Client: The binder covers a patch of strands and adjoining loops on glucose-inhibited division protein B from Thioalkalivibrio. Here is that target: MQLGEKIVLKGINAVWLGLAMTALLVACGGERVSPVTLEQLAASAPAFNGELVETEGVVNRFDDPEHYWLEDDAINRVAVKPGSAVRDHLGENLRVVGRFSYHPEEGRRIEIDAAATAALRASP

And here is the starting minibinder, 87 residues long: MLEVEKDGYKVVEKEKIKTKDLYLVYVLKKGKLVYVIEALFDKKKKTWTVLATSVKNPTDPLGMVRGVKEEDIEKVVLELMEFVIKQ

Consultant: All structures and outcomes here are predictions, and real binding may differ. Every swap is in the binder, and each design builds on the running best.

Client: Binder Y26 grazes target D63, and L51 grazes target I75 and R77. Binder T59 packs against target R77, V78 and R108, forming backbone hydrogen bonds with R108. Do Y26I, L51F and T59S improve binding?

Consultant: No, predicted binding is far worse, with no reliable pose. Serine lacks threonine's methyl group, which may cost packing, though the other swaps could contribute.

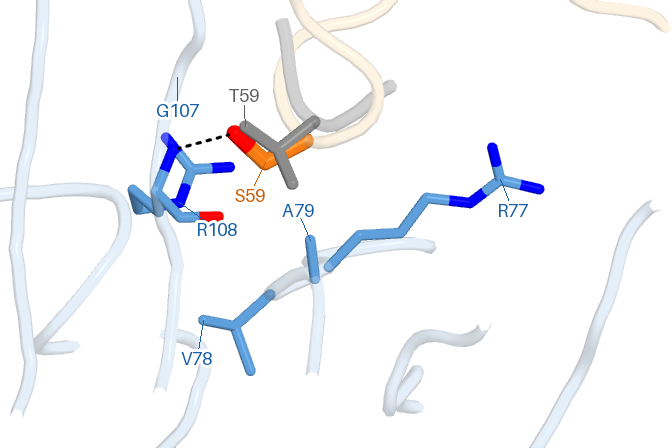
T59S beside target R77, V78 and R108, with the old side chain gray, the new one orange and target residues blue. In every panel, a dashed line is a polar contact in that particular model; the text counts only contacts that most of the models share.

Client: Binder V36 rests on target F62, and binder D60 forms a salt bridge with target R108. With V36M and D60N, would binding get stronger?

Consultant: No, it is expected to weaken, and the placement is uncertain. Asparagine keeps aspartate's shape but drops the charge that suits arginine, a plausible cause.

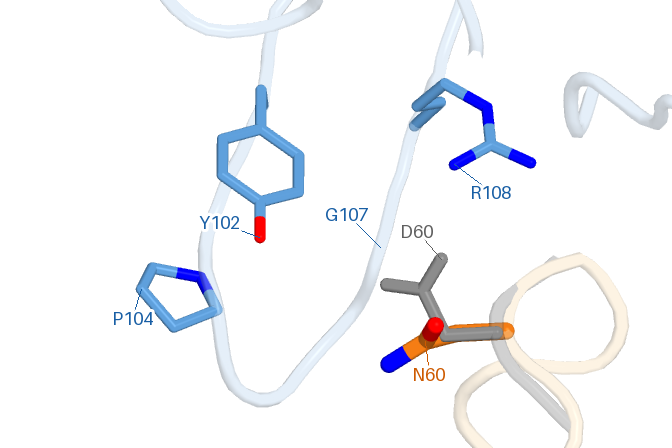
D60N laid onto the earlier pose, near target Y102 and R108.

Client: Is the L33E, D60R variant a stronger binder? L33 brushes target D64, and D60 pairs with target R108.

Consultant: No, it is modelled as weaker, without a dependable pose. Both swaps could bring like charges together.

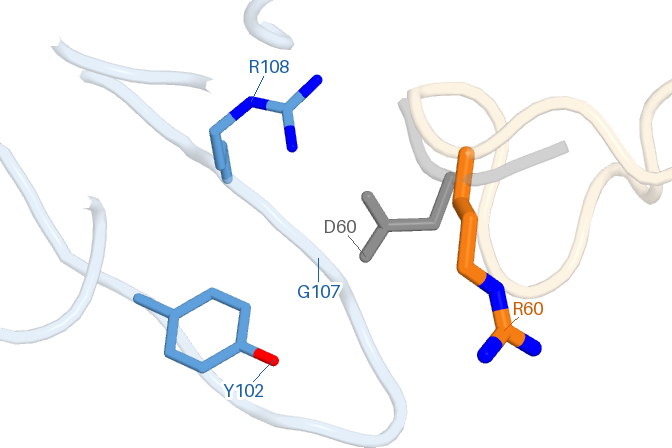
D60R near target Y102, G107 and R108.

Client: Binder K56 skims target E105 and E106. Binder N57 packs on both and hydrogen-bonds to target P104's backbone. Where does K56R with N57R rank?

Consultant: Below the running best in predicted binding, with no clear pose. Arginines seem suited to those glutamates, but a close fit against the loop may matter more than charge.

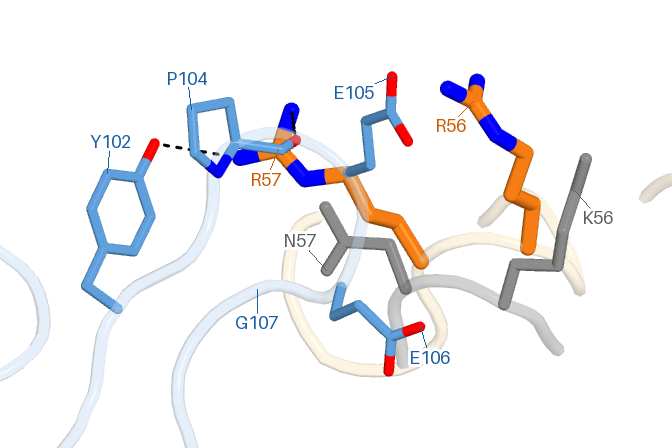
N57R and K56R beside target P104, E105 and E106.

Client: Binder L51 lightly touches target I75 and R77, V55 grazes target H67, and D60 bridges to target R108. Do L51A, V55T and D60E help?

Consultant: No, computed binding is worse and the pose unreliable. Glutamate keeps the charge but is longer, so the bridge may need aspartate's reach. The other swaps cloud that inference.

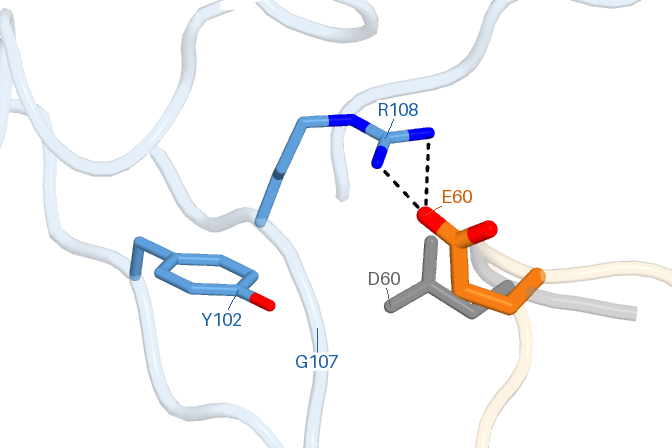
D60E near target Y102 and R108.

Client: Binder E38 lies against target F62 and forms a salt bridge with target R77, while D60 pairs with target R108. Would E38D and D60N strengthen binding?

Consultant: No, the prediction is weaker binding, with no settled placement. Shortening one acid and neutralizing the other probably compromises both bridges.

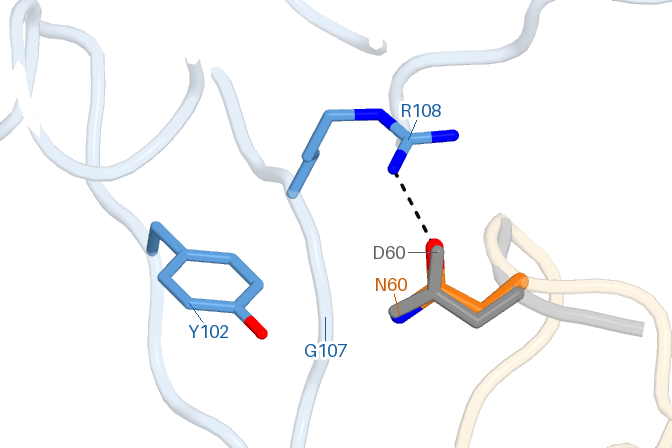
D60N near target G107 and R108.

Client: Binder V55 just reaches target H67, K56 skims target E105 and E106, and P58 grazes target F62, R77 and E106. Do V55E, K56Y and P58S make a stronger binder?

Consultant: No, it is expected to bind about as well, so the starting design stays. Binder S58 packs on target W69 and makes a backbone hydrogen bond to target R77, perhaps because serine has the backbone NH that proline lacks. Binder E55 only brushes target P65 and H67, and Y56 target E106. The new contacts bring no clear net gain.

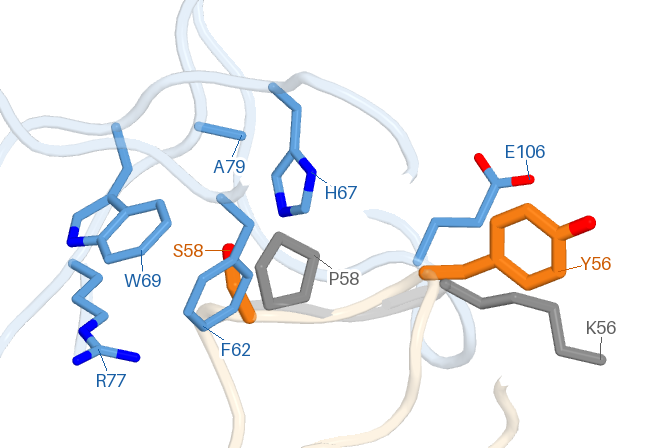
P58S and K56Y with target W69, R77 and E106.

Client: Binder N57 holds the target's P104 to E106 loop, and P58 lightly touches target F62, R77 and E106. How does N57K with P58G rank?

Consultant: Far below the running best in the predictions, with no trustworthy pose. Lysine may fit poorly in asparagine's place, and glycine may leave the binder's loop too flexible.

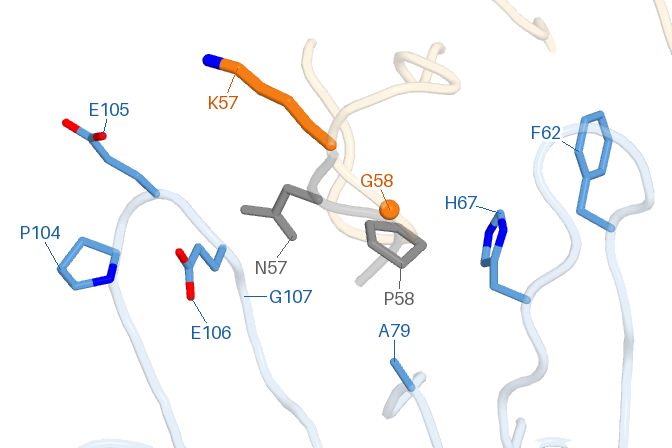
N57K and P58G near target F62, P104, E105 and E106.

Client: Binder T53 grazes target F62 and R77, and T59 nestles against target R77, V78 and R108. Do T53F and T59D improve binding?

Consultant: No, modelled binding falls sharply and the pose is uncertain. Like serine, aspartate lacks threonine's methyl group, which may matter despite the nearby arginines. Phenylalanine could also crowd the interface.

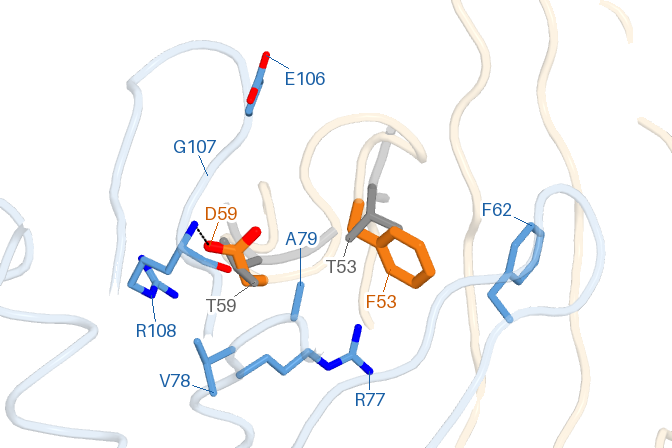
T59D and T53F near target F62, R77, V78 and R108.

Client: Binder L33 brushes target D64, and N57 bonds to target P104's backbone beside E105 and E106. With L33R and N57T, would binding strengthen?

Consultant: No, it is predicted to weaken. The pose shifts, and binder R33 finds no lasting contact. Binder T57 packs on target E105, E106 and G107 without the hydrogen bond, while T59 trades packing on target R108 for A79. Asparagine's amide may help keep this loop aligned.

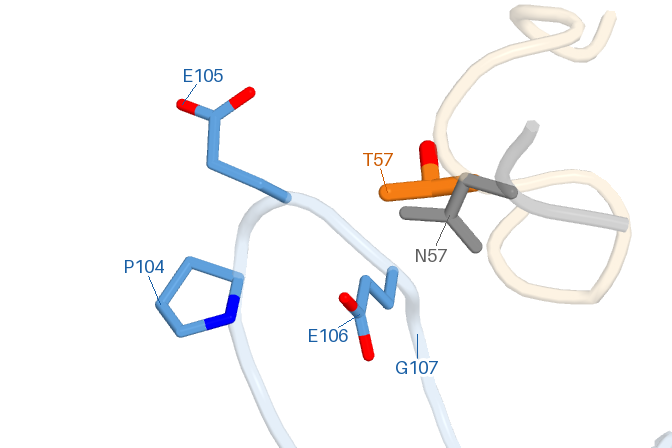
N57T beside target P104 through G107.

Client: Is a variant with L33I, E38S and D60R stronger? L33 grazes target D64, while E38 and D60 pair with target R77 and R108.

Consultant: No, it is computed to be much weaker, with no credible placement. Both bridging acids are gone, and the new arginine may repel target R108.

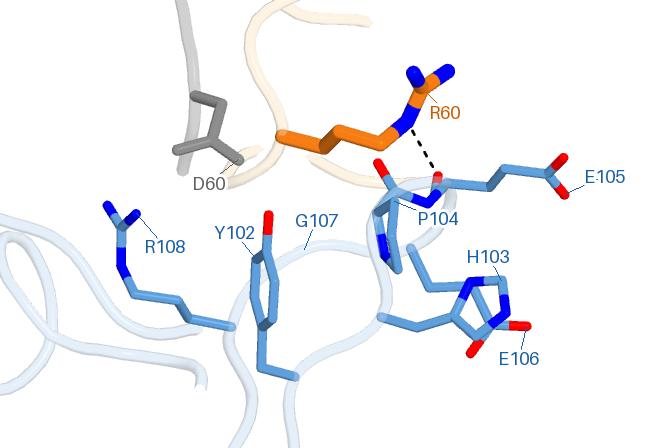
D60R near target Y102 through R108.

Client: Where does L33P with E38R rank? L33 skims target D64, and E38 contacts target F62 and R77.

Consultant: Far below the running best in expected binding, and without a firm pose. Arginine probably repels target R77, while proline may disrupt the binder's strand.

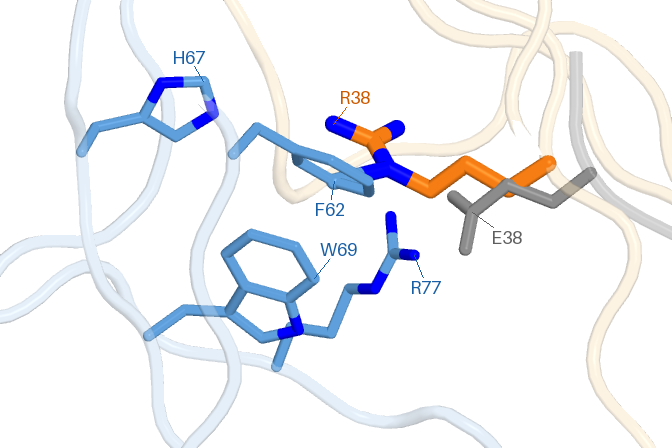
E38R near target F62, W69 and R77.

Client: From those same contacts, L33 by target D64 and E38 against target F62 and R77, do L33D and E38W improve binding?

Consultant: No, predicted binding is far worse, with the placement unresolved. Tryptophan might suit the aromatic neighbors, but it is bulky and cannot form the salt bridge. The new aspartate may also repel target D64.

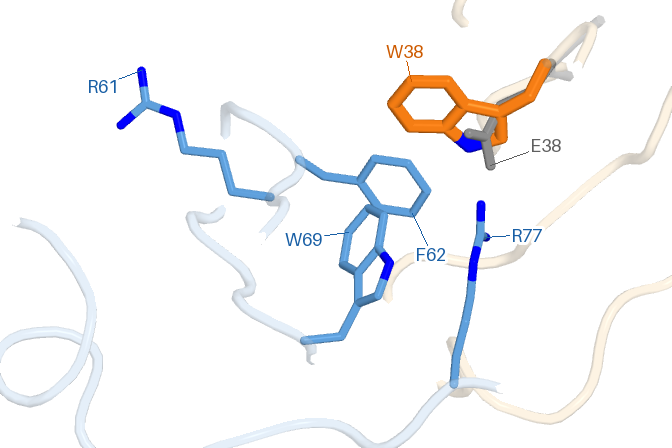
E38W laid onto the earlier pose, near target F62, W69 and R77.

Client: Binder V36 packs on target F62, while V11 and V65 have no steady target contact. Would V11I, V36Y and V65K strengthen binding?

Consultant: Yes, it is predicted to get stronger, and all three carry into the new running best. Binder Y36 keeps target F62 and adds a hydrogen bond to target D64's backbone, while binder P58 now packs on target H67. Tyrosine's ring and hydroxyl are a plausible cause, since the other two positions stay out of contact, but its effect is not isolated.

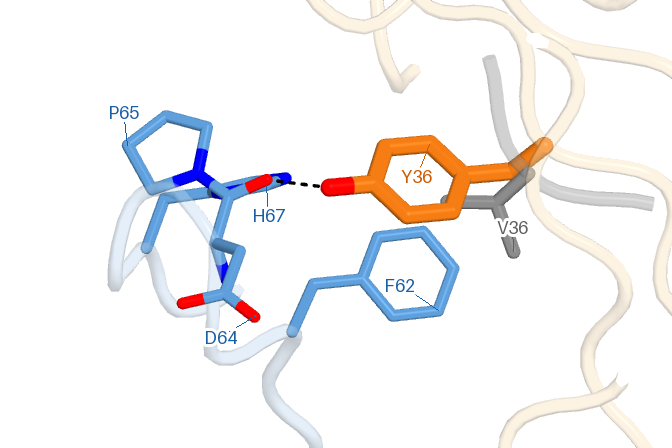
V36Y with target F62, D64, P65 and H67.

Client: Binder K46 has no lasting target contact, and K56 skims target E105 and E106. Is the K46G, K56I variant stronger?

Consultant: No, modelled binding is about the same, so neither is kept. Binder G46 stays out of contact and I56 skims the same glutamates, suggesting the lysine's charge adds little there.

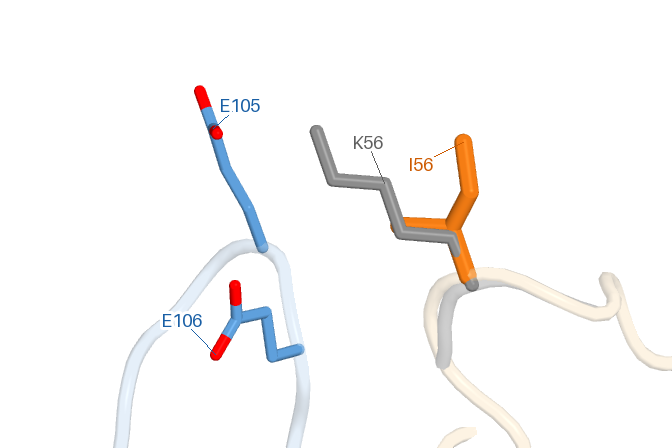
K56I beside target E105 and E106.

Client: Binder E15, V27 and P61 make no steady target contact. How do E15S, V27D and P61Y rank?

Consultant: Below the running best in computed binding. The new residues also stay out of contact. Binder P58 gains packing on target F62, but N57 loses its bond to target P104 and T59 its packing on target R108. Aspartate in a strand, or losing a loop proline, may unsettle the binder's shape.

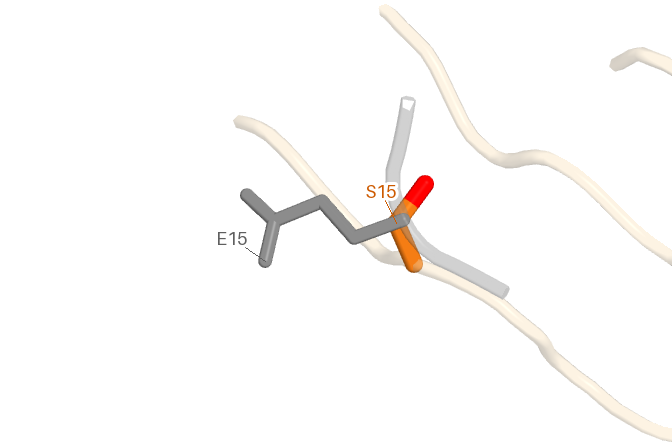
E15S, with no target residue close enough to draw.

Client: Binder P58 now rests on target H67, and I85 has no steady target contact. Do P58I and I85L improve binding?

Consultant: Yes, predicted binding improves, and both join the running best. Binder I58 packs on target F62, H67 and W69 and makes a backbone hydrogen bond to target R77, while L85 stays out of contact. Binder T19 gains a bond to target G91's backbone, though Y36 and N57 lose theirs to target D64 and P104. The earlier serine made the R77 bond too, so isoleucine's broader hydrophobic packing may be the difference, although both came with other swaps.

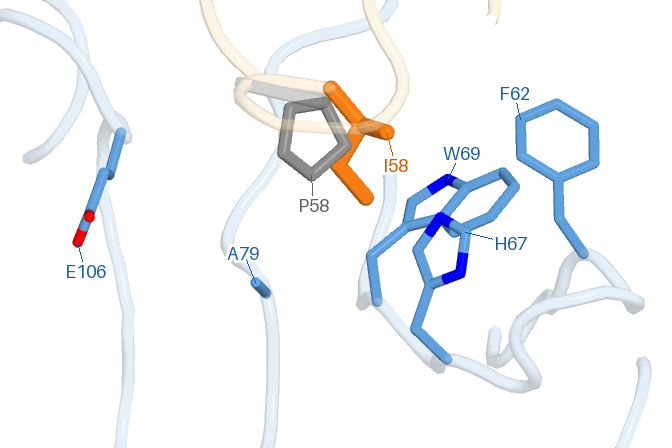
P58I against target F62, H67 and W69.

Client: Neither binder E15 nor F83 makes steady target contact. With E15S and F83L, would binding get stronger?

Consultant: Yes, it is expected to strengthen, and both are kept. Neither new residue contacts the target. Binder M64 gains packing on target I75, and T19 loses its bond to target G91. The contacts don't really explain the gain, and E15S also appears in a weaker design, so it earns no separate credit.

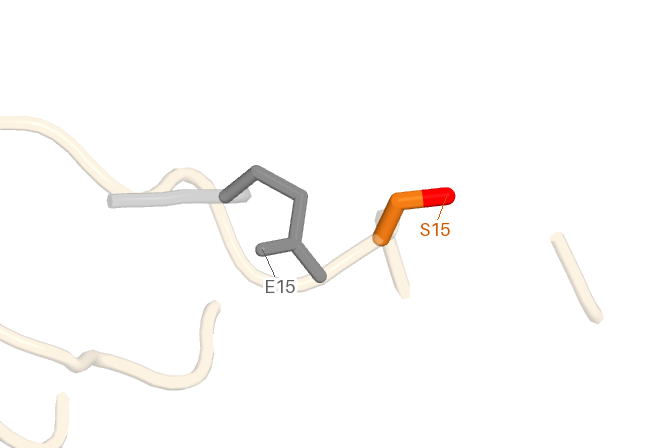
E15S with the old binder laid onto the new pose and no target residue close enough to draw.

Client: Which design is best overall?

Consultant: That last one, predicted to bind far better than the start, with a confidently modelled interface. It carries V11I, E15S, V36Y, P58I, V65K, F83L and I85L: MLEVEKDGYKIVEKSKIKTKDLYLVYVLKKGKLVYYIEALFDKKKKTWTVLATSVKNITDPLGMKRGVKEEDIEKVVLELMELVLKQ

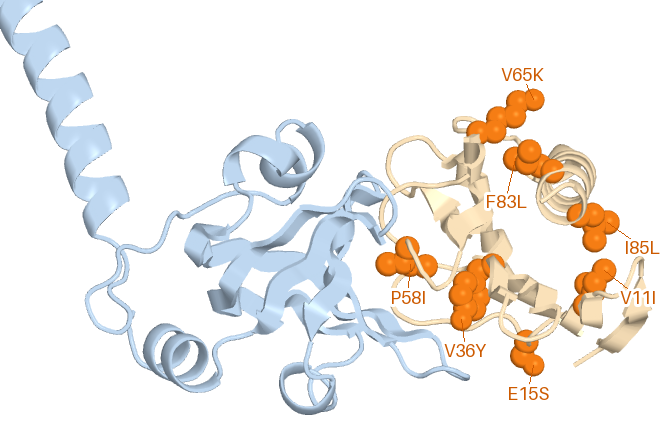
The final complex, with the target pale blue, the binder pale orange and side chains that differ from the start as orange spheres.

Client: So what does this target want from a binder?

Consultant: The predictions favor hydrophobic cover for its aromatic patch, with binder Y36 on target F62 and H67, I58 on target F62 and W69, and V25 and V55 alongside. Binder L40, T49 and M64 cover target I75, and binder R66 bonds to target A74's backbone.

They also favor two acids of particular reach, binder E38 for target R77 and binder D60 for target R108. In the binder's loop, they favor N57's small amide, finally bonded to target E105's backbone, and T59's branched side chain against target R77, V78 and R108. Binder position 56 looks more tolerant.

Avoid neutralizing, reversing or resizing those acids, putting long basic residues at binder position 57, or replacing binder T59. Every design that replaces binder L33 also fares worse, but always alongside a swap at one of these key positions. Since no swap appears alone, each preference remains an inference.